# Design review: a minibinder for NusB

The target was the transcription antitermination protein NusB from Pseudomonadota.

Target sequence: MITPIRGRVRARRCAVQALYQWQLAGHDPRDIIKEFVAERELVNVDMDYFSTLTREIPAHVHELQSDLQDALDRPFQELDPIERGILLIGAYELRYSPEIPWRVVINEAIELTKMFGAEQAHKYVNGVLDKVVGTSRSAEMRALSRG

Starting binder: SDDEEEAAAILAAIPDEEHAFFEILREDDADSNAVRYYVPQFSDEDLLEILAKIWRAASPRRRSKVVRYVAKFFGGGSVSEDELRRRIEEEAAR

Backbone model:
């Protein structure tokens, strides 16, 4: 049986690919979603979550880039597009999905990076998102520290 | 190191969709919001299946940690650590 966990993991994987197309081709996210549905077998994918990530991340990219920029070691535009997309997904979840604990966000982003990114890129992604957590989720971090 | 080798063996034994869940269970501060986020997303049957896969590759120390971290969320919190351990062991023996 497929779990909600697996459906969301698969949705994030689809979103990495959709955001790659968006970054390189500039296509409307809604058209990218339609193309994915029409041309791919999206087996056991959380379709609502895939759609949300693929539409909302481009719509908020300036804010997400701003959240990431101080944690990066280079300009946002110089990041590898796969790593940039994964960082945007992580930043989006940290800012807009408070129901997802920050440790879950980071660990899921690491797994995306192991699947799609360059060798060792997951260490960079981990380091960047760990810094972002300190500003985006400070109340959650303080509660765990006190516990 | 033995912990890293054990973790690699466990990761090889479980579906890659659950690797982030396993990494949460490895953390020293696995209180939590993260365990509570993941555990209810399994049926009890599916959770036992994944825990059994972890168990077969895990040291006794890891087995105890997994039970301690999961028991309060398993079955809505109605199942003791000892009972969860027994259920995992039964599943792992199949």
């Amino acid at each position: 049986m497929i779990t909600p966990i697996r459906g969301r993991v698969r949705a994030r994987r689809c979103a990495v690919q959709a955001l790659y197309q968006w970054q390189l081709a500039g296509h409307d996210p809604r058209d990218i979603i339609k193309e994915f549905v029409a041309e791919r077998e999206l087996v056991n994918v959380d379709m609502d979550y895939f759609s949300t990530l693929t539409r909302e991340i481009p719509a908020h990219v300036h804010e997400l880039q701003s959240d990431l920029q101080d944690a990066l070691d280079r300009p946002f535009q110089e990041l590898d597009p796969i790593e940039r997309g994964i960082l945007l997904i992580g930043a989006y979840e940290l800012r807009y999905s408070p129901e997802i604990p920050w440790r879950v966000v980071i660990n899921e982003a690491i797994e995306l990076t192991k699947m799609f990114g360059a060798e060792q890129a997951h260490k960079y992604v981990n380091g960047v998102l760990d810094k972002v957590v300190g500003t985006s989720r400070s109340a959650e971090m303080r509660a765990l520290s006190r516990g | 190191s033995d912990d890293e080798e054990e973790a690699a063996a466990i990761l090889a034994a479980i579906p890659d969709e659950e690797h982030a869940f396993f990494e949460i269970l490895r953390e020293d501060d696995a209180d939590s919001n993260a365990v509570r986020y993941y555990v209810p997303q399994f049926s009890d049957e599916d959770l036992l299946e994944i825990l059994a896969k972890i168990w077969r590759a895990a040291s006794p120390r890891r087995r105890s940690k997994v039970v301690r971290y999961v028991a309060k969320f398993f079955g809505g919190g109605s199942v003791s650590e000892d009972e969860l351990r027994r259920r995992i062991e039964e599943e792992a023996a199949r």

All structures here were predicted, and every binding outcome was computed from those models rather than measured.

## 1. Ala20Leu

Ala20, in the binder's second helix, rested against target Asn107 and Glu108. With leucine there, the binder's predicted hold on the target loosened sharply. The mutant could not be placed on NusB with confidence. Alanine's methyl group probably filled a gap too tight for a branched side chain.

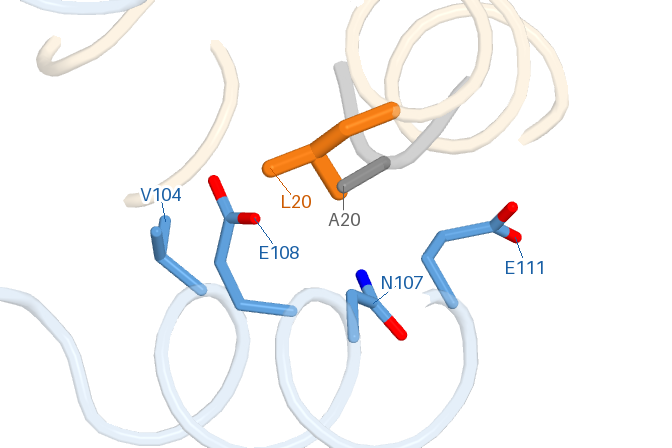
Ala20Leu near target Val104, Asn107, Glu108 and Glu111, with the old side chain gray, the new one orange and target residues blue. In every panel, a dashed line is a polar contact in that particular model; some don't hold up in repeat predictions, and the text doesn't count them.

## 2. Gln41Met

Gln41, in binder helix 3, lay against target Pro4 and Ile5 and hydrogen-bonded to the Ile5 backbone. The modeled complex suggested that methionine, versus the current lead, greatly loosened binding.

Met41 reached both residues but lacked the hydrogen bond. Elsewhere, binder Asp16, His19 and Ala20 lost their respective contacts with target Arg13, Glu111 and Asn107. The glutamine amide may have helped seat the binder in a way that a nonpolar side chain could not.

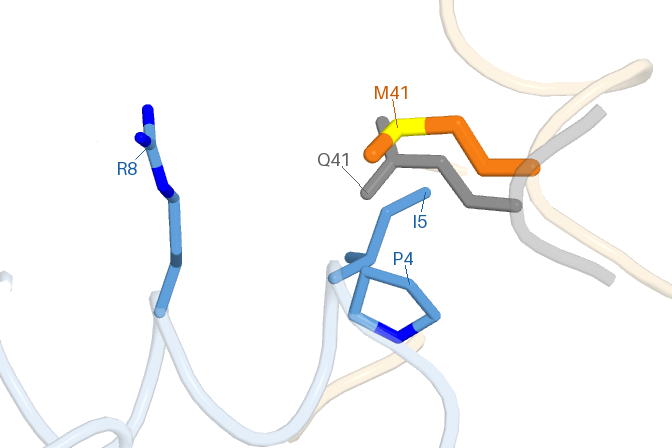
Gln41Met beside target Pro4, Ile5 and Arg8.

## 3. Glu23Arg

Glu23, in binder helix 2, only grazed target Asn107. The predicted effect of arginine on affinity was beneficial, and this mutant became the current lead.

Arg23 lay along Asn107, hydrogen-bonded to it and formed a salt bridge with target Glu111, though it also approached the like-charged Lys114. Binder Asp31 gained contact and a salt bridge with target Arg103, replacing the bridge from binder Glu27. Placing a long, positive side chain within reach of Glu111 probably outweighed any repulsion from Lys114.

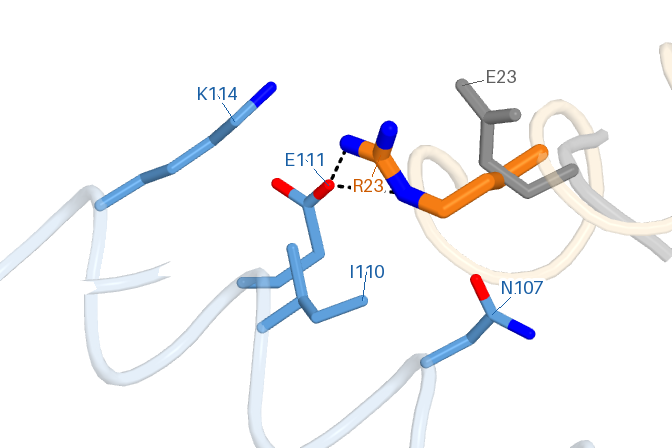
Glu23Arg among target Asn107, Ile110, Glu111 and Lys114.

## 4. Pro15Glu

Pro15, in the loop before binder helix 2, brushed target Arg6. With glutamate in its place, the modeled hold loosened considerably. Glu15 found no consistent partner, and the binder shifted on the target. The loss of so slight a contact did not explain the size of the effect.

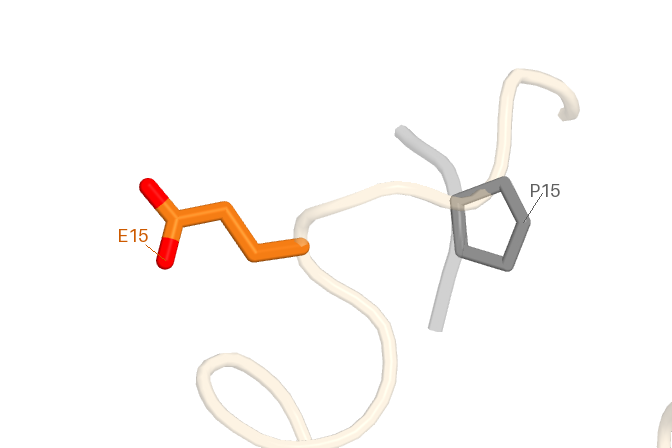
Pro15Glu, with the earlier binder superposed on the mutant and no target residue near enough to show.

## 5. Glu17Asp and Asp46Gly

Glu17, in binder helix 2, leaned on target Arg6 and Val9 and formed salt bridges with Arg10 and Arg13. Asp46, in binder helix 4, lightly touched target Met1 and Thr3. The models suggested that the two edits loosened binding relative to the current lead.

Asp17 paired with all three arginines but no longer reached Val9, Gly46 made no lasting contact, and binder Asp16 lost its bridge to Arg13. The shorter acid may have fitted less well, or glycine may have weakened its helix; the edits were not tested separately.

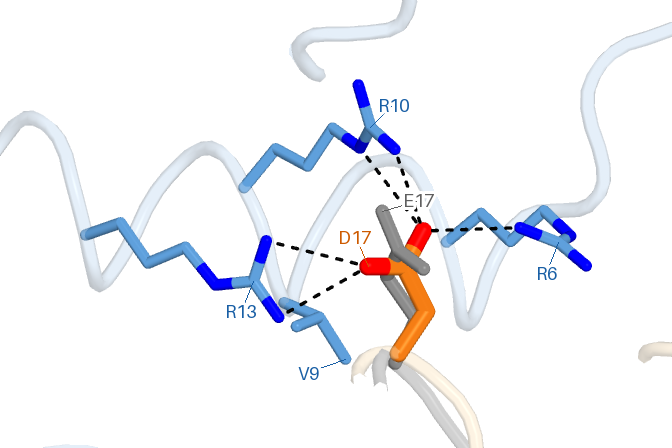
Glu17Asp with target Arg6, Val9, Arg10 and Arg13.

## 6. Phe42Ala

Phe42, in the loop after binder helix 3, covered target Thr3 and Ile5. The computed effect of alanine on affinity was strongly detrimental. No reliable binding arrangement emerged. The aromatic ring likely supplied hydrophobic burial near the target's N-terminus that a methyl group could not replace.

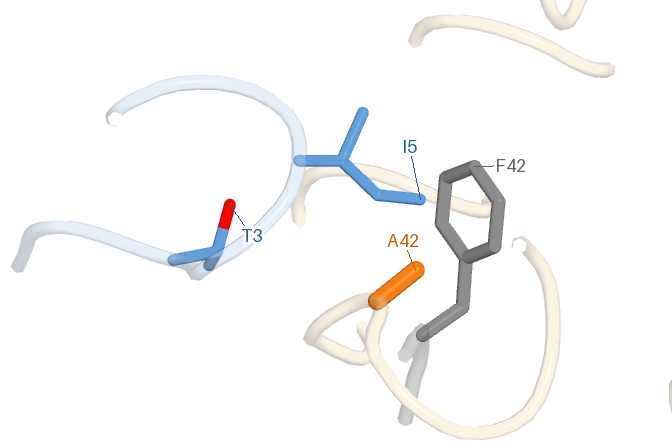
Phe42Ala next to target Thr3 and Ile5.

## 7. Ala20Lys and Asp31Gln

Binder Ala20 sat against target Asn107 and Glu108, while Asp31, in the loop before binder helix 3, touched target Arg103 and formed a salt bridge with it. With both edits, the predicted hold became much looser.

The binder's position was left uncertain. Lysine may have crowded the same space as leucine had, despite the acidic residues nearby, and glutamine removed the charge facing Arg103. Either could have been responsible.

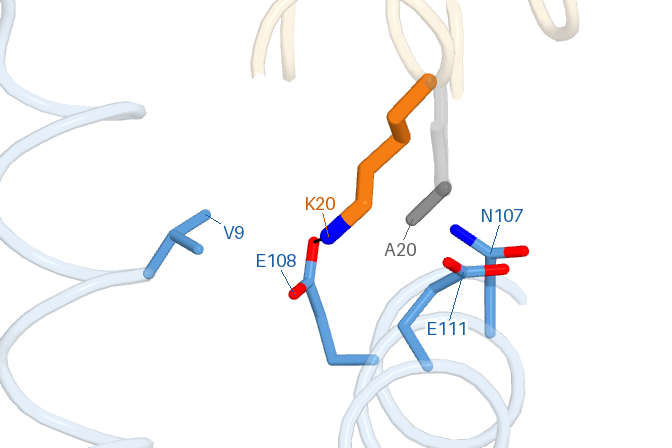
Ala20Lys near target Val9, Asn107, Glu108 and Glu111.

## 8. Leu47Val

Leu47, in binder helix 4, had no regular contact with the target. The modeled complex indicated that valine loosened binding markedly compared with the current lead.

Val47 also stayed off the interface. Binder Tyr37 gained contact with target Ile5, and binder Phe42 and Asp46 reached target Arg6, the latter through a salt bridge. These additions did not account for the decline. Valine, shorter and less suited to helices, may have disturbed the binder's own packing.

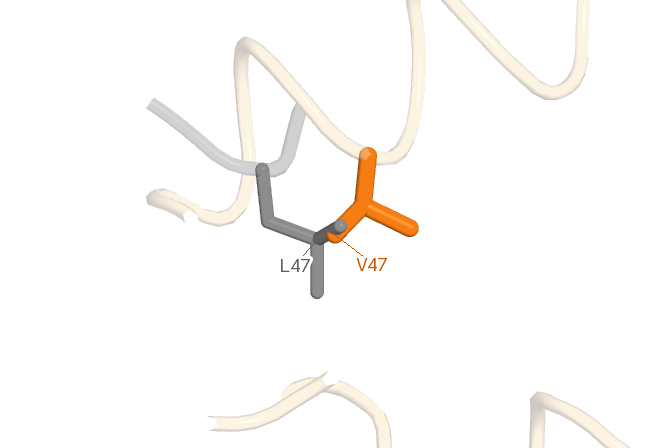
Leu47Val, with no target residue close enough to draw.

## 9. Asn33Met

Asn33, early in binder helix 3, rested on target Pro101. The expected effect of methionine on affinity was detrimental. Met33 kept that contact and extended to target Leu144, so lost contacts offered no explanation. A small polar residue may simply have suited this spot near the start of the helix better.

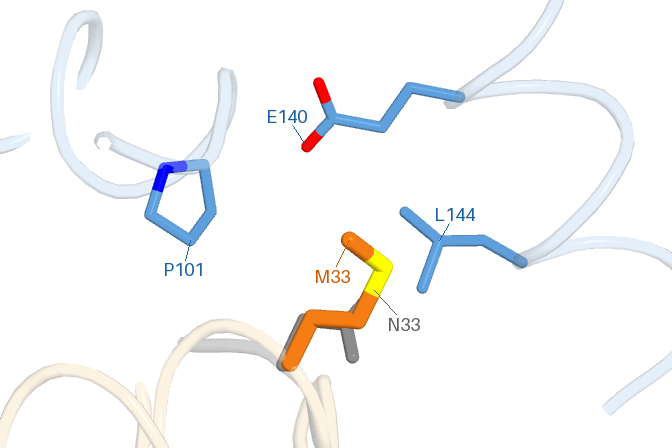
Asn33Met with target Pro101, Glu140 and Leu144.

## 10. Glu17Ala and Tyr38Phe

Binder Glu17 touched target Arg6 and Val9 and paired with Arg10 and Arg13. Tyr38, in binder helix 3, lay across target Ile5 and Val104 and hydrogen-bonded to Glu108. With these two edits, the computed hold loosened substantially.

Both new residues retained the packing, but the two salt bridges and the hydrogen bond disappeared. This suggested that the polar groups mattered, although the loss could not be divided between the carboxylate and the hydroxyl.

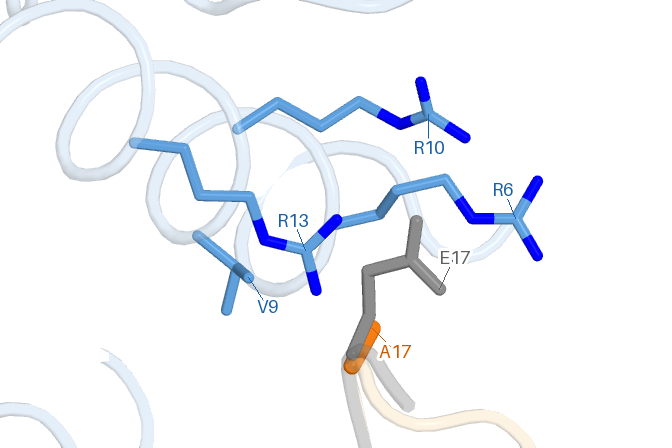
Glu17Ala facing target Arg6, Val9, Arg10 and Arg13.

## 11. Asp31Asn

Binder Asp31 lay against target Arg103 and formed a salt bridge with it. The prediction suggested that asparagine, versus the current lead, left binding far looser.

Asn31 still touched Arg103 but could not form the bridge, and the return of binder Glu27 as a salt-bridge partner did not compensate. Because asparagine is nearly the same shape as aspartate, the negative charge was probably what counted, consistent with the earlier mutant containing Gln31.

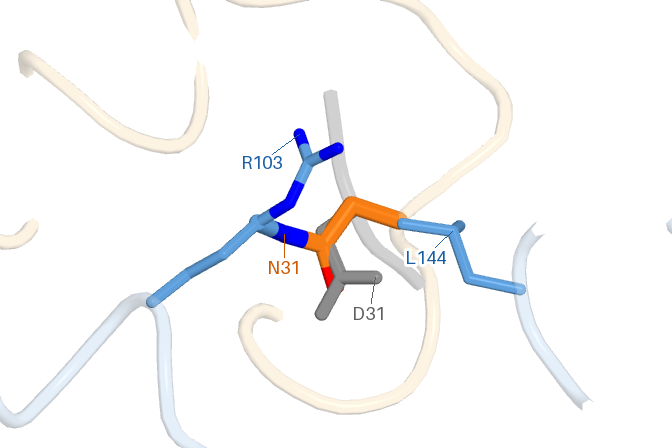
Asp31Asn beside target Arg103 and Leu144.

## 12. Ala34Ile and Gln41Arg

Both edits fell in binder helix 3. Ala34 skimmed target Pro101 and Val104, and Gln41, in the current lead, contacted only Ile5. The predicted effect on affinity was severely detrimental.

Ile34 met target Arg103, while Arg41 touched Pro4 and Ile5 and made a main-chain hydrogen bond with Ile5. Binder Ile24 moved from Arg103 to Val104, and binder Asp31 lost Arg103 entirely. New contacts from binder Glu17 to Arg13 and from binder Asp29 to Arg103, the latter a salt bridge, did not make up for this. Isoleucine may have displaced Arg103's partners, but the arginine edit could also have contributed.

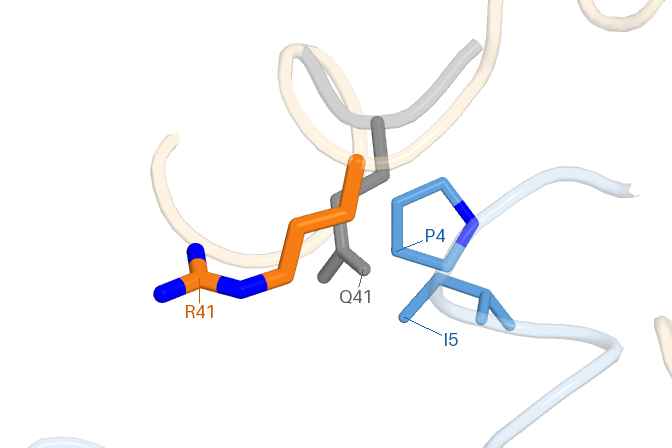
Gln41Arg alongside target Pro4 and Ile5.

## 13. Tyr38Val and Gln41Phe

Binder Tyr38 spanned target Ile5 and Val104 and hydrogen-bonded to Glu108, with binder Gln41 also against Ile5. With valine and phenylalanine in their places, the modeled hold weakened drastically.

The prediction settled on no dependable complex. Valine lacked tyrosine's reach and hydroxyl, and a ring at position 41 may have been too bulky, but their separate effects were unknown.

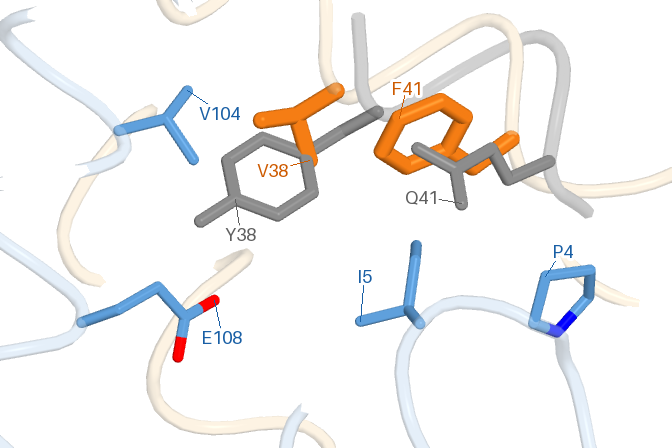
Tyr38Val and Gln41Phe, superposed on the earlier design's pose, with target Pro4, Ile5, Val104 and Glu108.

## 14. Pro15Asp

Binder Pro15 made only glancing contact with target Arg6. The modeled complex suggested that aspartate left binding essentially unchanged, and the current lead was kept.

Asp15 formed a salt bridge with Arg6, perhaps adding little because binder Glu18 already paired with that arginine. Proline was apparently not essential, and negative charge alone could not explain the result with Glu15. The shorter acid may have fitted this loop better.

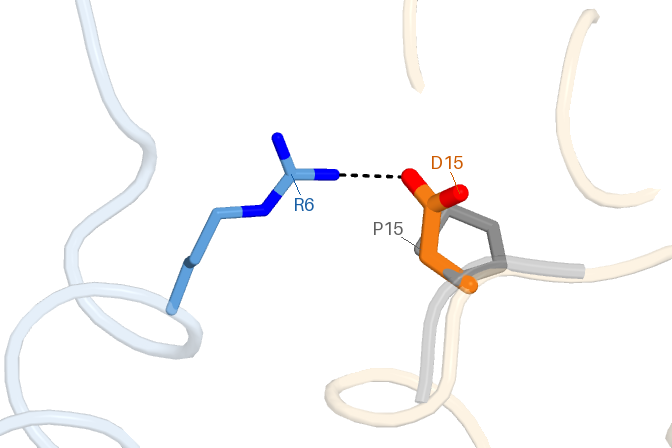
Pro15Asp near target Arg6.

## 15. Ser32Asp and Glu90Arg

Neither Ser32, at the start of binder helix 3, nor Glu90, in binder helix 6, regularly touched the target. The computed effect of the pair on affinity was beneficial, and the mutant became the current lead.

Asp32 and Arg90 also made no persistent contacts, so any reason was probably indirect. Aspartate can stabilize a helix's N-terminal end, and arginine can do likewise near a C-terminal end, but neither edit could be credited alone.

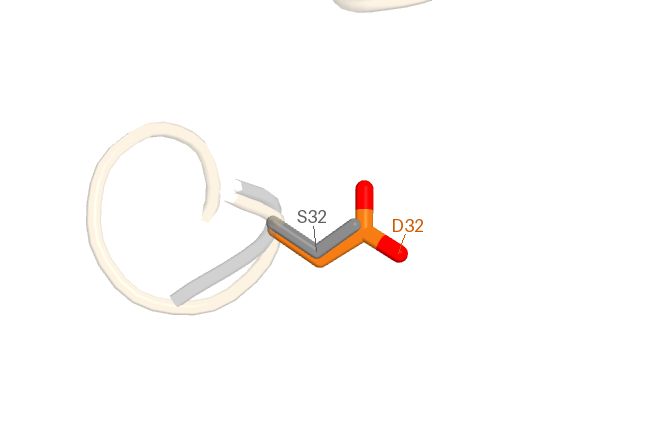
Ser32Asp, with no target residue within drawing distance.

## 16. His19Thr

His19, in binder helix 2, lay against target Glu111. With threonine there, the predicted hold loosened. Thr19 kept the contact and added a hydrogen bond to Glu111, which left the decline unexplained by contacts alone. Threonine's smaller surface or weaker helix preference may have outweighed the new bond.

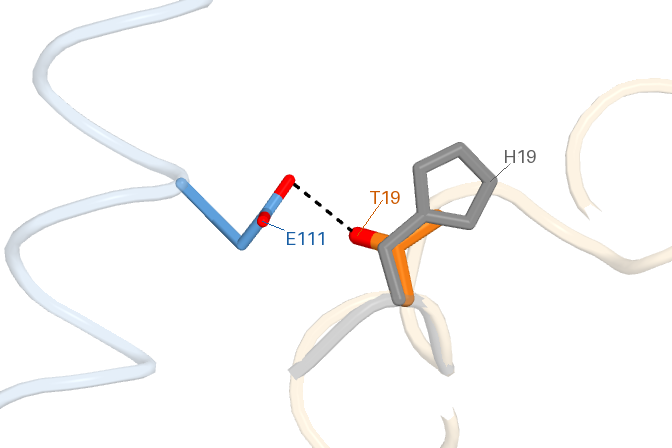
His19Thr beside target Glu111.

## The resulting design

The best design was mutant 15, carrying Glu23Arg, Ser32Asp and Glu90Arg. It was predicted to bind far better than the starting binder, with a confidently modeled interface.

Final binder: SDDEEEAAAILAAIPDEEHAFFRILREDDADDNAVRYYVPQFSDEDLLEILAKIWRAASPRRRSKVVRYVAKFFGGGSVSEDELRRRIEREAAR

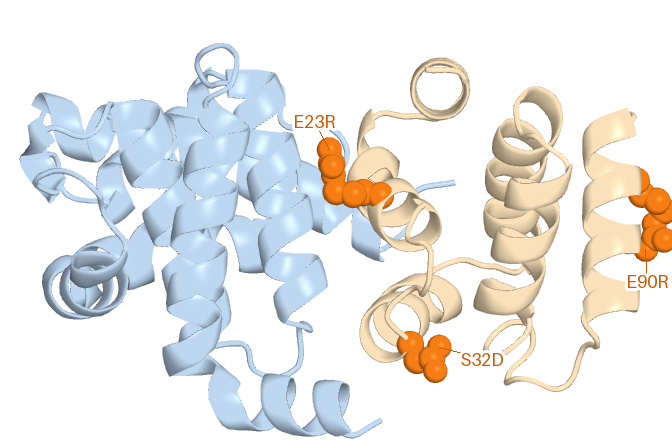
The whole final complex, with the target pale blue, the binder pale orange and side chains that differ from the start as orange spheres.

## What the predictions favored against NusB

Along binder helix 2, the predictions favored charges complementary to the target. Acidic Asp16, Glu17 and Glu18 faced the target's Arg6, Arg10 and Arg13, while Arg23 reached its Asn107 and Glu111. Position 20 appeared to need a small side chain, and histidine was preferred over threonine at 19. Target Arg103 was best met by a negative charge at binder position 31, with binder Ile24 alongside.

The target's hydrophobic surface, including Ile5, Ile100, Pro101 and Val104, was covered by binder Tyr37, Tyr38 and Phe42. The models supported keeping the ring at 42 and, on evidence from paired edits only, tyrosine at 38 with its bond to target Glu108. Polar Asn33 and Gln41 both outperformed methionine. Away from the interface, binder Leu47 and the Asp32 and Arg90 pair were worth retaining.

The predictions argued against enlarging binder Ala20, neutralizing Asp31 or trimming Phe42, and for caution in changing Glu17 or Ala34. An added contact was not sufficient reason to accept an edit, since several mutants gained one with no improvement in predicted binding.